Minibinder variants against glutaredoxin 2

The target was glutaredoxin 2 from an unclassified Nocardioides.

Target sequence: MPLIPPVHHSAGTPATGSQPAAAMRVTVVESEACHFCEDALAALSGFAQDHEFALDVVDIRSQTGQALVQRHRPSLTPLVLVDGEFFSQGRLPRRKFAKLLTARGLDG

Starting binder sequence: QMSPRATYRLAKRILKRVKNDKKFAKKISEERVVRYGHRIERFIHSGLLSPKKKKKFEKLLKYFIKYFNKIDEGGVEGLAETLAGLDEDDDD

Structure prediction before any mutation:
């Protein structure tokens, strides 16, 4: 019986560790042999060169990955969350993500 | 569930259309194109394709990636050049 939801991105620290809490947190749930997952991570690495946000990469087969799939019910990988909320599935929409960075004052 | 051949033909047709028809390219949602690309990727890793067909699918997936990178640069201008080579003679 799941007494505590295994999803913890909206309730706590980023899954990859002690990054500053003031920044936006991006979570990518990836699958094996997934070109769009590799594509999303490359794009996010590019954004991270000029913008401060935390990035957490979660294997879909992990306990955390399965919990996120159960919660968000994506039909495509990668599943991308921002601060624990659904952002996209499938190919990362670059323009939408750039707009989000601007809206949060992170461009620059 | 569509066969690999039917999937390949439909996916290639959508890419050819965005390459050659600016009105269509401006109108179609990126998410719809992503679904075709993802279907191609699923077959590449399915174990169902001969080595020859797998290479064809991989080549087509690379064109989908080129399409997405171009769209991210600010729209549909230059898609014909970006997707040059897509019209190679193969099963359609």
């Amino acid at each position: 019986m799941p007494l505590i939801p295994p999803v913890h991105h909206s309730a706590g620290t980023p899954a990859t560790g002690s990054q500053p809490a003031a920044a936006m947190r991006v979570t990518v749930v990836e699958s094996e042999a997934c070109h769009f997952c590799e594509d999303a991570l490359a794009a996010l690495s590019g954004f991270a060169q000029d913008h401060e946000f935390a990035l957490d990469v979660v294997d879909i087969r992990s306990q955390t990955g399965q919990a996120l799939v159960q919660r968000h019910r994506p039909s495509l990988t990668p599943l991308v969350l921002v601060d624990g909320e659904f952002f996209s599935q499938g190919r990362l929409p670059r323009r939408k993500f750039a707009k989000l960075l601007t809206a949060r004052g992170l461009d620059g | 569930q569509m066969s690999p051949r039917a999937t390949y033909r439909l996916a290639k047709r959508i890419l050819k259309r965005v390459k050659n028809d600016k009105k269509f390219a401006k109108k179609i949602s990126e998410e719809r194109v992503v679904r075709y690309g993802h279907r191609i990727e699923r077959f590449i890793h399915s174990g169902l394709l001969s080595p020859k067909k797998k290479k064809k699918f991989e080549k087509l997936l690379k064109y989908f990636i080129k399409y997405f990178n171009k769209i991210d640069e600010g729209g549909v201008e230059g898609l014909a050049e970006t997707l040059a080579g897509l019209d190679e003679d193969d099963d359609d």

Every structure and every effect on binding described here was computed, and none was measured in an experiment.

The first variant, E30L+D72A, came out behind the starting design in the prediction. On the binder's helix 3, E30 had formed a salt bridge with target R91, while D72 on helix 4 had paired with target R91 and R94 and rested against R94. With both carboxylates gone, the binder could not be placed reliably on the target. Lost charge pairing was a likely cause, though the effect could not be divided between the replacements. Neither was kept.

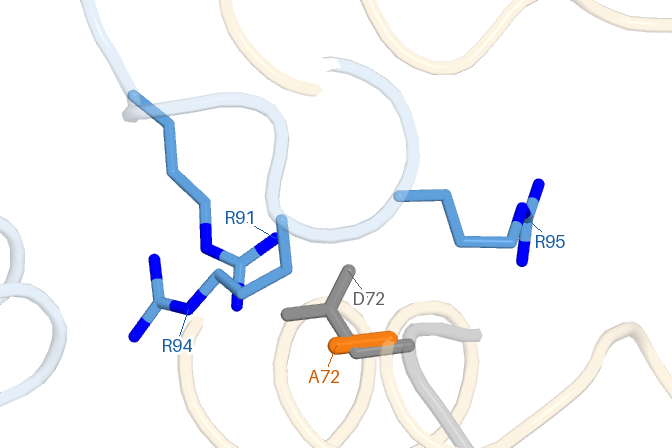
D72A near target R91, R94 and R95, with the variant laid onto the earlier design's pose, the old side chain in gray, the new one in orange and target residues in blue. Each close-up shows one of several predicted models, with close polar atoms joined by dashes; the text follows the consensus of the predictions, so the two can differ.

H45T, on helix 3, left predicted affinity about where it was. The histidine had lain against target A33 and hydrogen bonded to its backbone. Threonine kept the packing without the bond, which suggested that the bond contributed little. The starting design remained the best design so far.

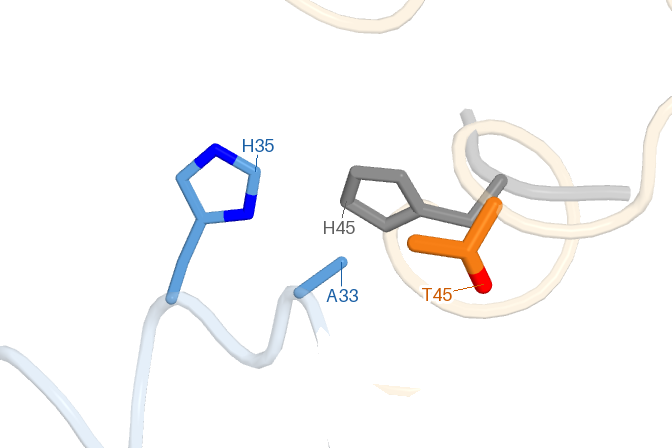
H45T beside target A33 and H35.

E41N+D72N was disfavored by the calculation and was dropped. Binder E41, on helix 3, had sat against target C34 and H35 and hydrogen bonded to the H35 backbone, while D72 had engaged target R91 and R94. The variant had no dependable binding pose. Asparagine can hydrogen bond but carries no charge, so polarity alone seemed insufficient at one or both positions.

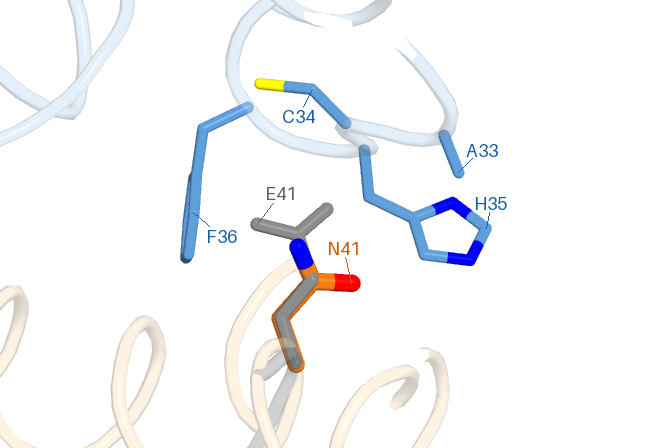
E41N laid onto the earlier design's pose, with target A33, C34, H35 and F36.

Predicted affinity was lower with E41K alone, and this replacement was also set aside. No convincing complex emerged to take the place of the glutamate's contacts with target C34 and H35. A carboxylate can accept a hydrogen bond from a backbone NH, whereas lysine's longer, positive side chain can only donate, which may explain the loss.

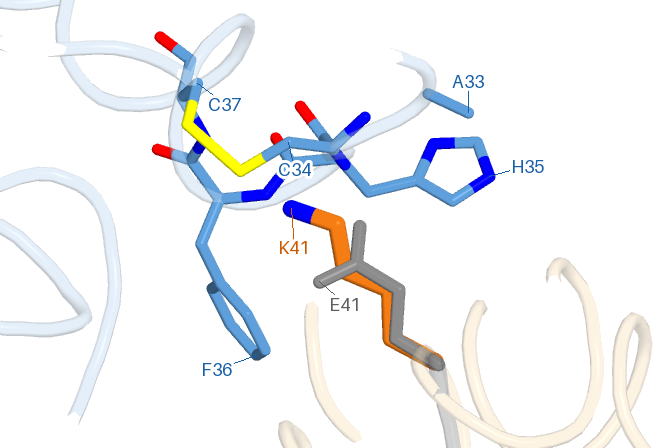
E41K superimposed on the earlier design's pose, next to target residues A33 through C37.

E31G made no appreciable difference to the prediction. This helix 3 glutamate had only grazed target Q89, and glycine had no lasting contact. Elsewhere, binder H38 gained a hydrogen bond to the backbone of target R91, binder E41 shifted its packing from target C34 and H35 to F36, and binder I65 also reached F36. The rearrangement brought no net benefit, and E31 stayed.

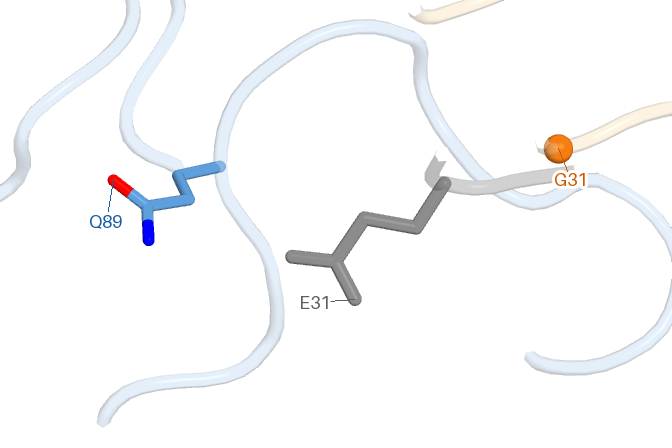
E31G and target Q89.

E30Y+D72W was predicted to diminish binding relative to the starting design. Bulky aromatic rings replaced the acids that had paired with target R91 and R94, and the binder's position became uncertain. Aromatic rings can stack against arginine, but this pair apparently could not stand in for the salt bridges. Both acids were retained.

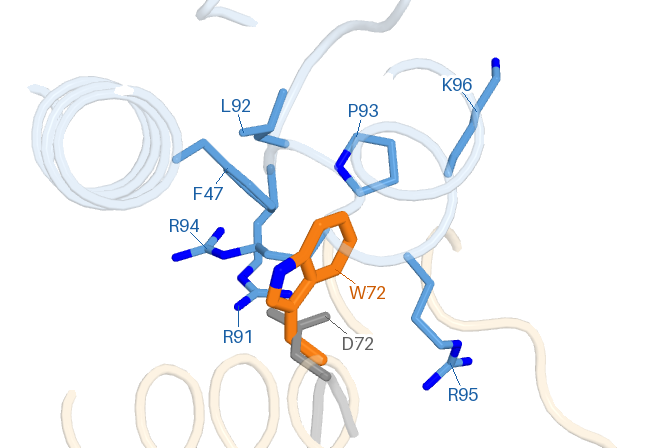
D72W laid onto the earlier design's pose, among target residues including R91, P93, R94 and R95.

With R42A, the design came out about level in the prediction. The helix 3 arginine had hydrogen bonded to the backbone of target S75, and alanine made no persistent contact. Meanwhile binder H38 picked up a bond to the backbone of target R91, and binder E41 gained packing against target F36. Either the arginine's bond mattered little or these contacts made up for it. The replacement was not carried forward.

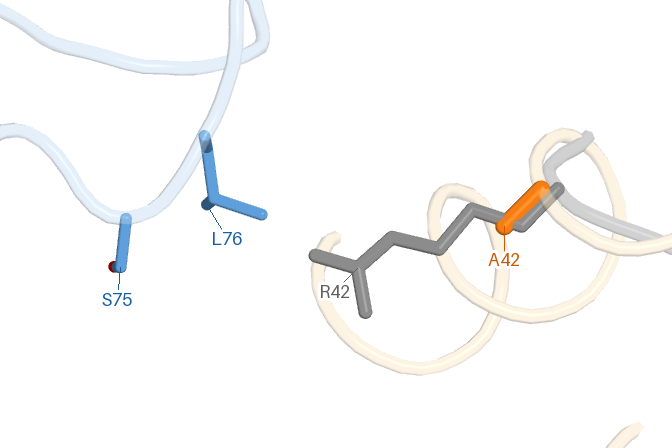
R42A near target S75 and L76.

The calculation disfavored E30R, which was discarded. It put a positive side chain where the glutamate had formed a salt bridge with target R91, and no reliable pose was found. Lost attraction, perhaps with repulsion between the arginines, was a plausible reason. This variant showed that a change at binder position 30 could be costly even with D72 intact.

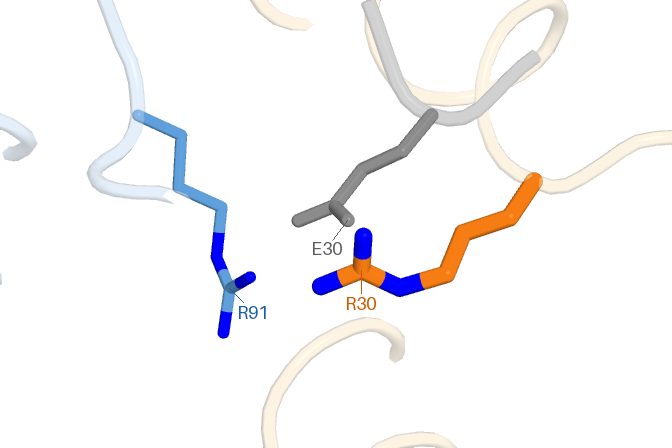
E30R and target R91.

V34A had little effect on predicted affinity. Valine on helix 3 had nestled against target G90 and R91, whereas the smaller alanine only brushed R91. That small nonpolar contact therefore seemed dispensable, but removing it offered no advantage, and the starting design was still the best design so far.

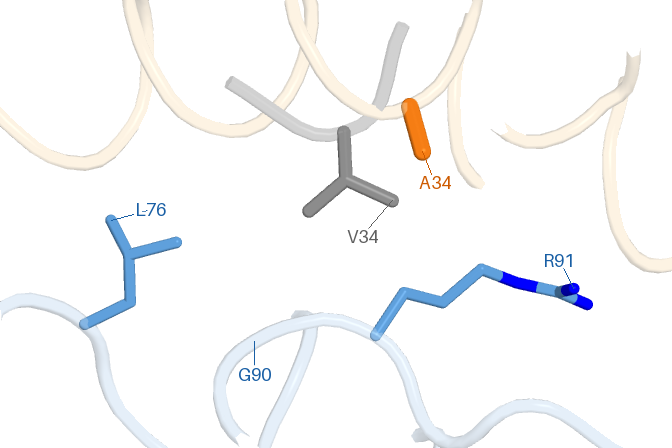
V34A with target L76, G90 and R91.

E31Q was neither favored nor disfavored by the calculation. The amide formed a hydrogen bond to the backbone of target Q89, a residue the glutamate had scarcely reached. Glutamate, glycine and glutamine all fared alike, so binder position 31 appeared peripheral, and an added hydrogen bond there did not amount to a better design. E31 was left in place.

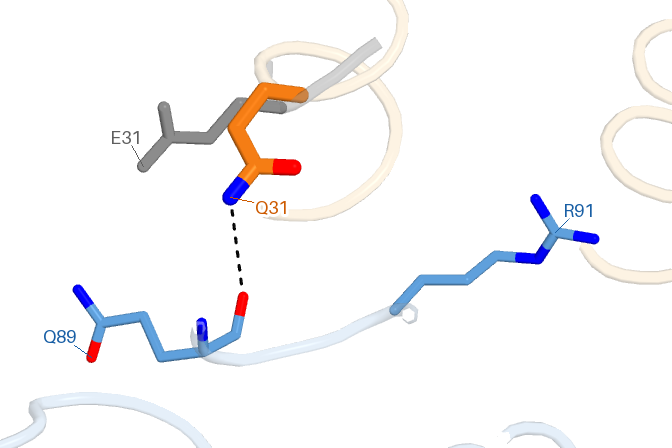
E31Q beside target Q89 and R91.

Predicted binding was also essentially unchanged by H38T, which was not adopted. The histidine on helix 3 had touched target F36 and L76, and threonine reached only L76. In this design, the contact between the histidine ring and target F36 seemed to add little.

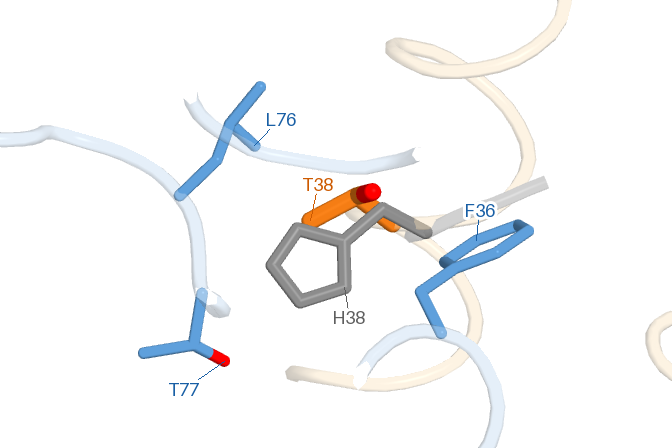
H38T with target F36, L76 and T77.

L61N came out behind the starting design in the prediction. The leucine, on helix 4, had packed against the rings of target H35 and F36, and with asparagine the binder had no well-defined placement. The two side chains are similar in size, but an amide is costly to bury without hydrogen-bond partners. This patch probably needed a nonpolar neighbor, and L61 was kept.

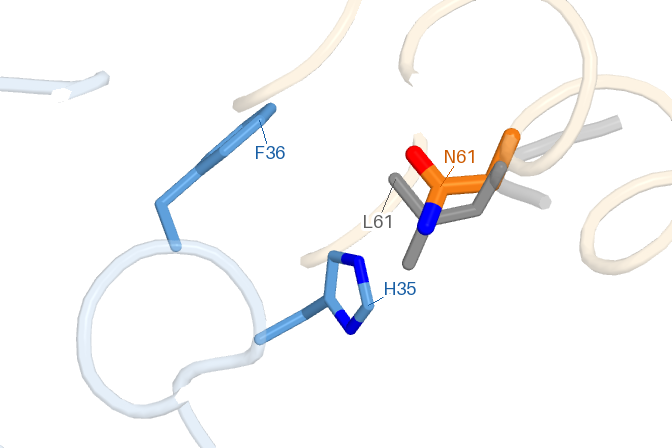
L61N next to target H35 and F36.

H45I+F68Y roughly matched the starting design in predicted affinity. Isoleucine, like threonine before it, stayed against target A33 but lost the backbone hydrogen bond. On helix 4, tyrosine preserved the phenylalanine's packing with target F36 and R91, although the bond from the binder's backbone to R91 disappeared. Binder E41 also gained contact with target F36. Preserved packing may have been why the pair was tolerated, but neither replacement was taken forward.

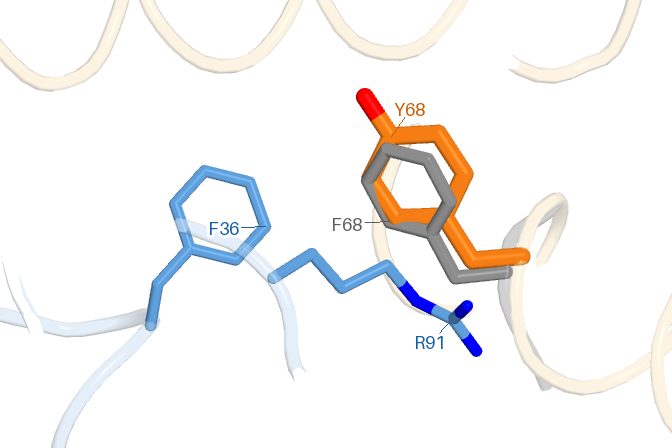
F68Y with target F36 and R91.

E41R was predicted to diminish binding and was rejected. Where glutamate had fitted against target C34 and H35 and bonded to the backbone, arginine gave no trustworthy pose. Together with the lysine result, this suggested that long, positive hydrogen-bond donors were poorly suited to this stretch of the target.

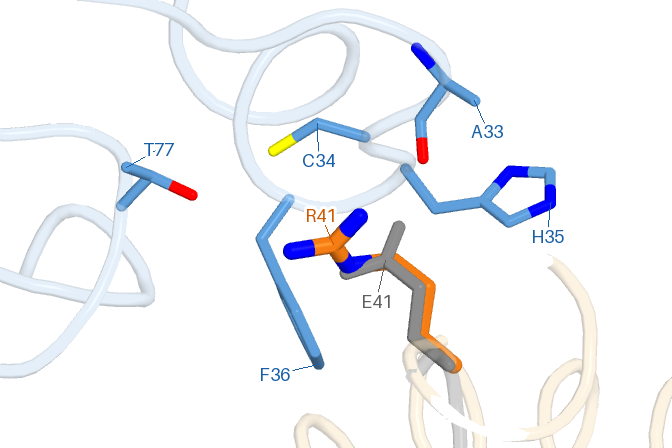
E41R laid onto the earlier design's pose, with target A33 through F36 and T77.

For H45R+D72A, predicted affinity was lower, so the starting design again remained the best design so far. The replacements removed the histidine beside target A33 and the acid paired with target R91 and R94, and the complex could not be modelled with confidence. Position 45 had tolerated other residues, while every variant lacking D72 had fallen behind, making the lost aspartate the likelier cause. However, D72 had not been replaced alone, and the new arginine could have contributed.

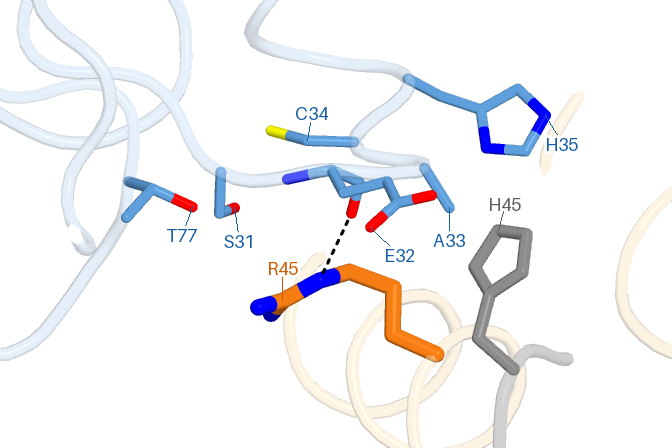
H45R near target S31 through H35 and T77.

I65F came out far ahead in the prediction and became the best design so far. The isoleucine on helix 4 had made no consistent contact with the target, whereas phenylalanine packed against target H35, F36 and D39. Position 65 lay between binder L61 and F68, about a helical turn from each, and both already touched target F36. The larger, flat ring probably filled the space between them and completed a nonpolar surface against the target's rings.

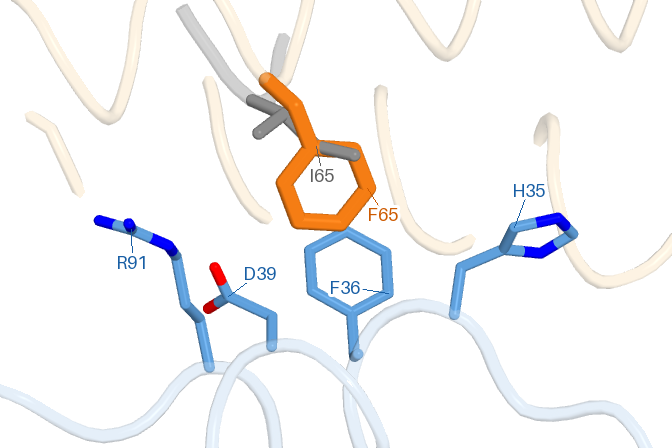
I65F with target H35, F36, D39 and R91.

Made on the I65F design, E41Y+D72R was strongly disfavored by the calculation. In that design, binder E41 had packed against target C34, H35 and F36, with hydrogen bonds to the backbone of H35 and F36 and to the H35 side chain. Binder D72 had still paired with target R91 and R94. The variant yielded no credible pose. Tyrosine probably could not reproduce the carboxylate's bonding, and arginine would have faced like charges, but their effects were not separated. The design with I65F alone was retained.

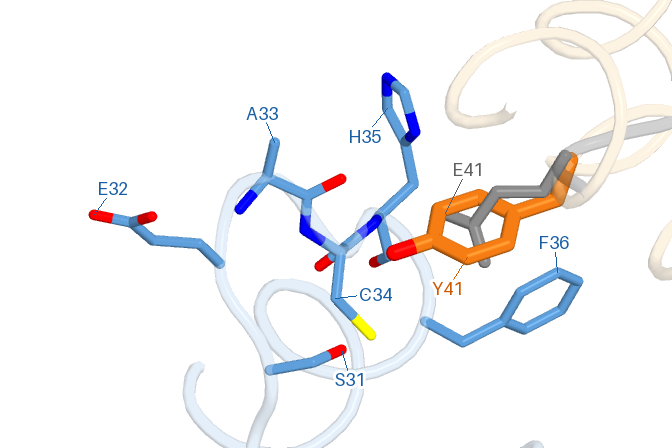
E41Y superimposed on the earlier design's pose, beside target S31 through F36.

E41D+V76I was predicted to boost binding greatly over the I65F design, and both replacements were kept. Aspartate preserved the negative charge on a shorter side chain. It still hydrogen bonded to the backbone and side chain of target H35 and packed against H35 and F36, but gave up the contact with target C34 and the bond to the F36 backbone. Binder position 76, in a loop, had no sustained target contact as either valine or isoleucine. Elsewhere, binder V34 gained packing against target G90, and binder H38 gained hydrogen bonds to the backbone of target T77 and G90. The shorter acid may have let helix 3 settle more closely against the target. Neither replacement was tried alone, however, so an indirect contribution from V76I could not be excluded.

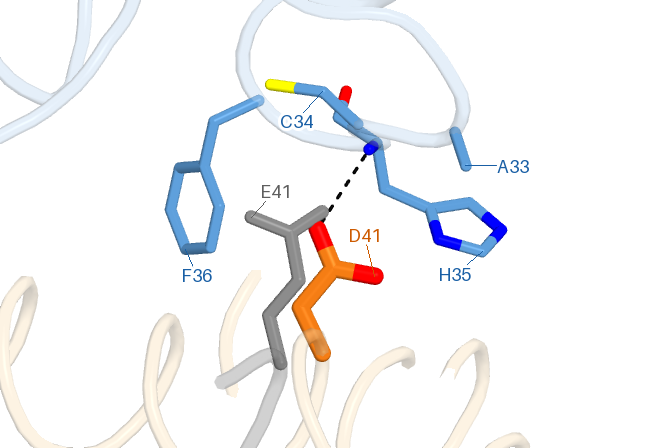
E41D with target A33, C34, H35 and F36.

The best design overall was E41D+I65F+V76I. Its predicted affinity was far higher than that of the starting design, and its interface was modelled with confidence.

Final binder sequence: QMSPRATYRLAKRILKRVKNDKKFAKKISEERVVRYGHRIDRFIHSGLLSPKKKKKFEKLLKYFFKYFNKIDEGGIEGLAETLAGLDEDDDD

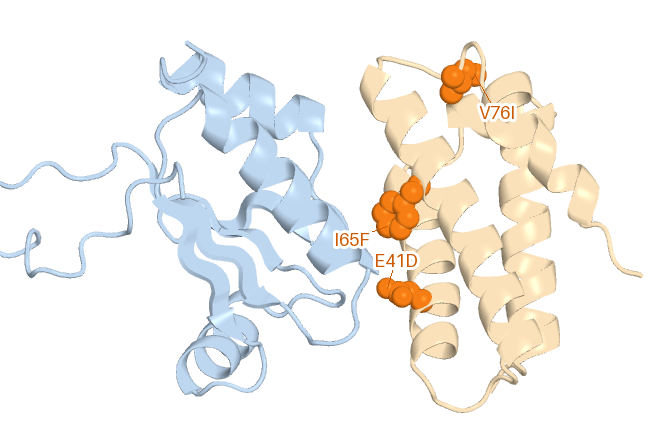
The whole final complex, with the target in pale blue, the binder in pale orange and the side chains that differ from the start as orange spheres.

Taken together, the predictions favored a binder that covered target H35 and F36 with nonpolar side chains from helix 4: leucine at 61, phenylalanine at 65 and an aromatic ring at 68. Phenylalanine at 65 was the only large gain traced to a single replacement. From helix 3, they favored an acid at 41 hydrogen bonding to target H35, with aspartate doing best in the company of V76I. They also favored acids at binder positions 30, facing target R91, and 72, facing R91 and R94, although the evidence for 72 came entirely from paired replacements.

Binder positions 31, 34, 38, 42 and 45 tolerated at least some replacement in the starting design, though this was not retested once H38 had gained its bonds to target T77 and G90. Binder R35 contacted target S75 and L76 in the final complex but was never varied. The changes to avoid, according to the predictions, were a positive charge at 30 or 41, a polar amide at 61, and combinations that removed the acid at 72.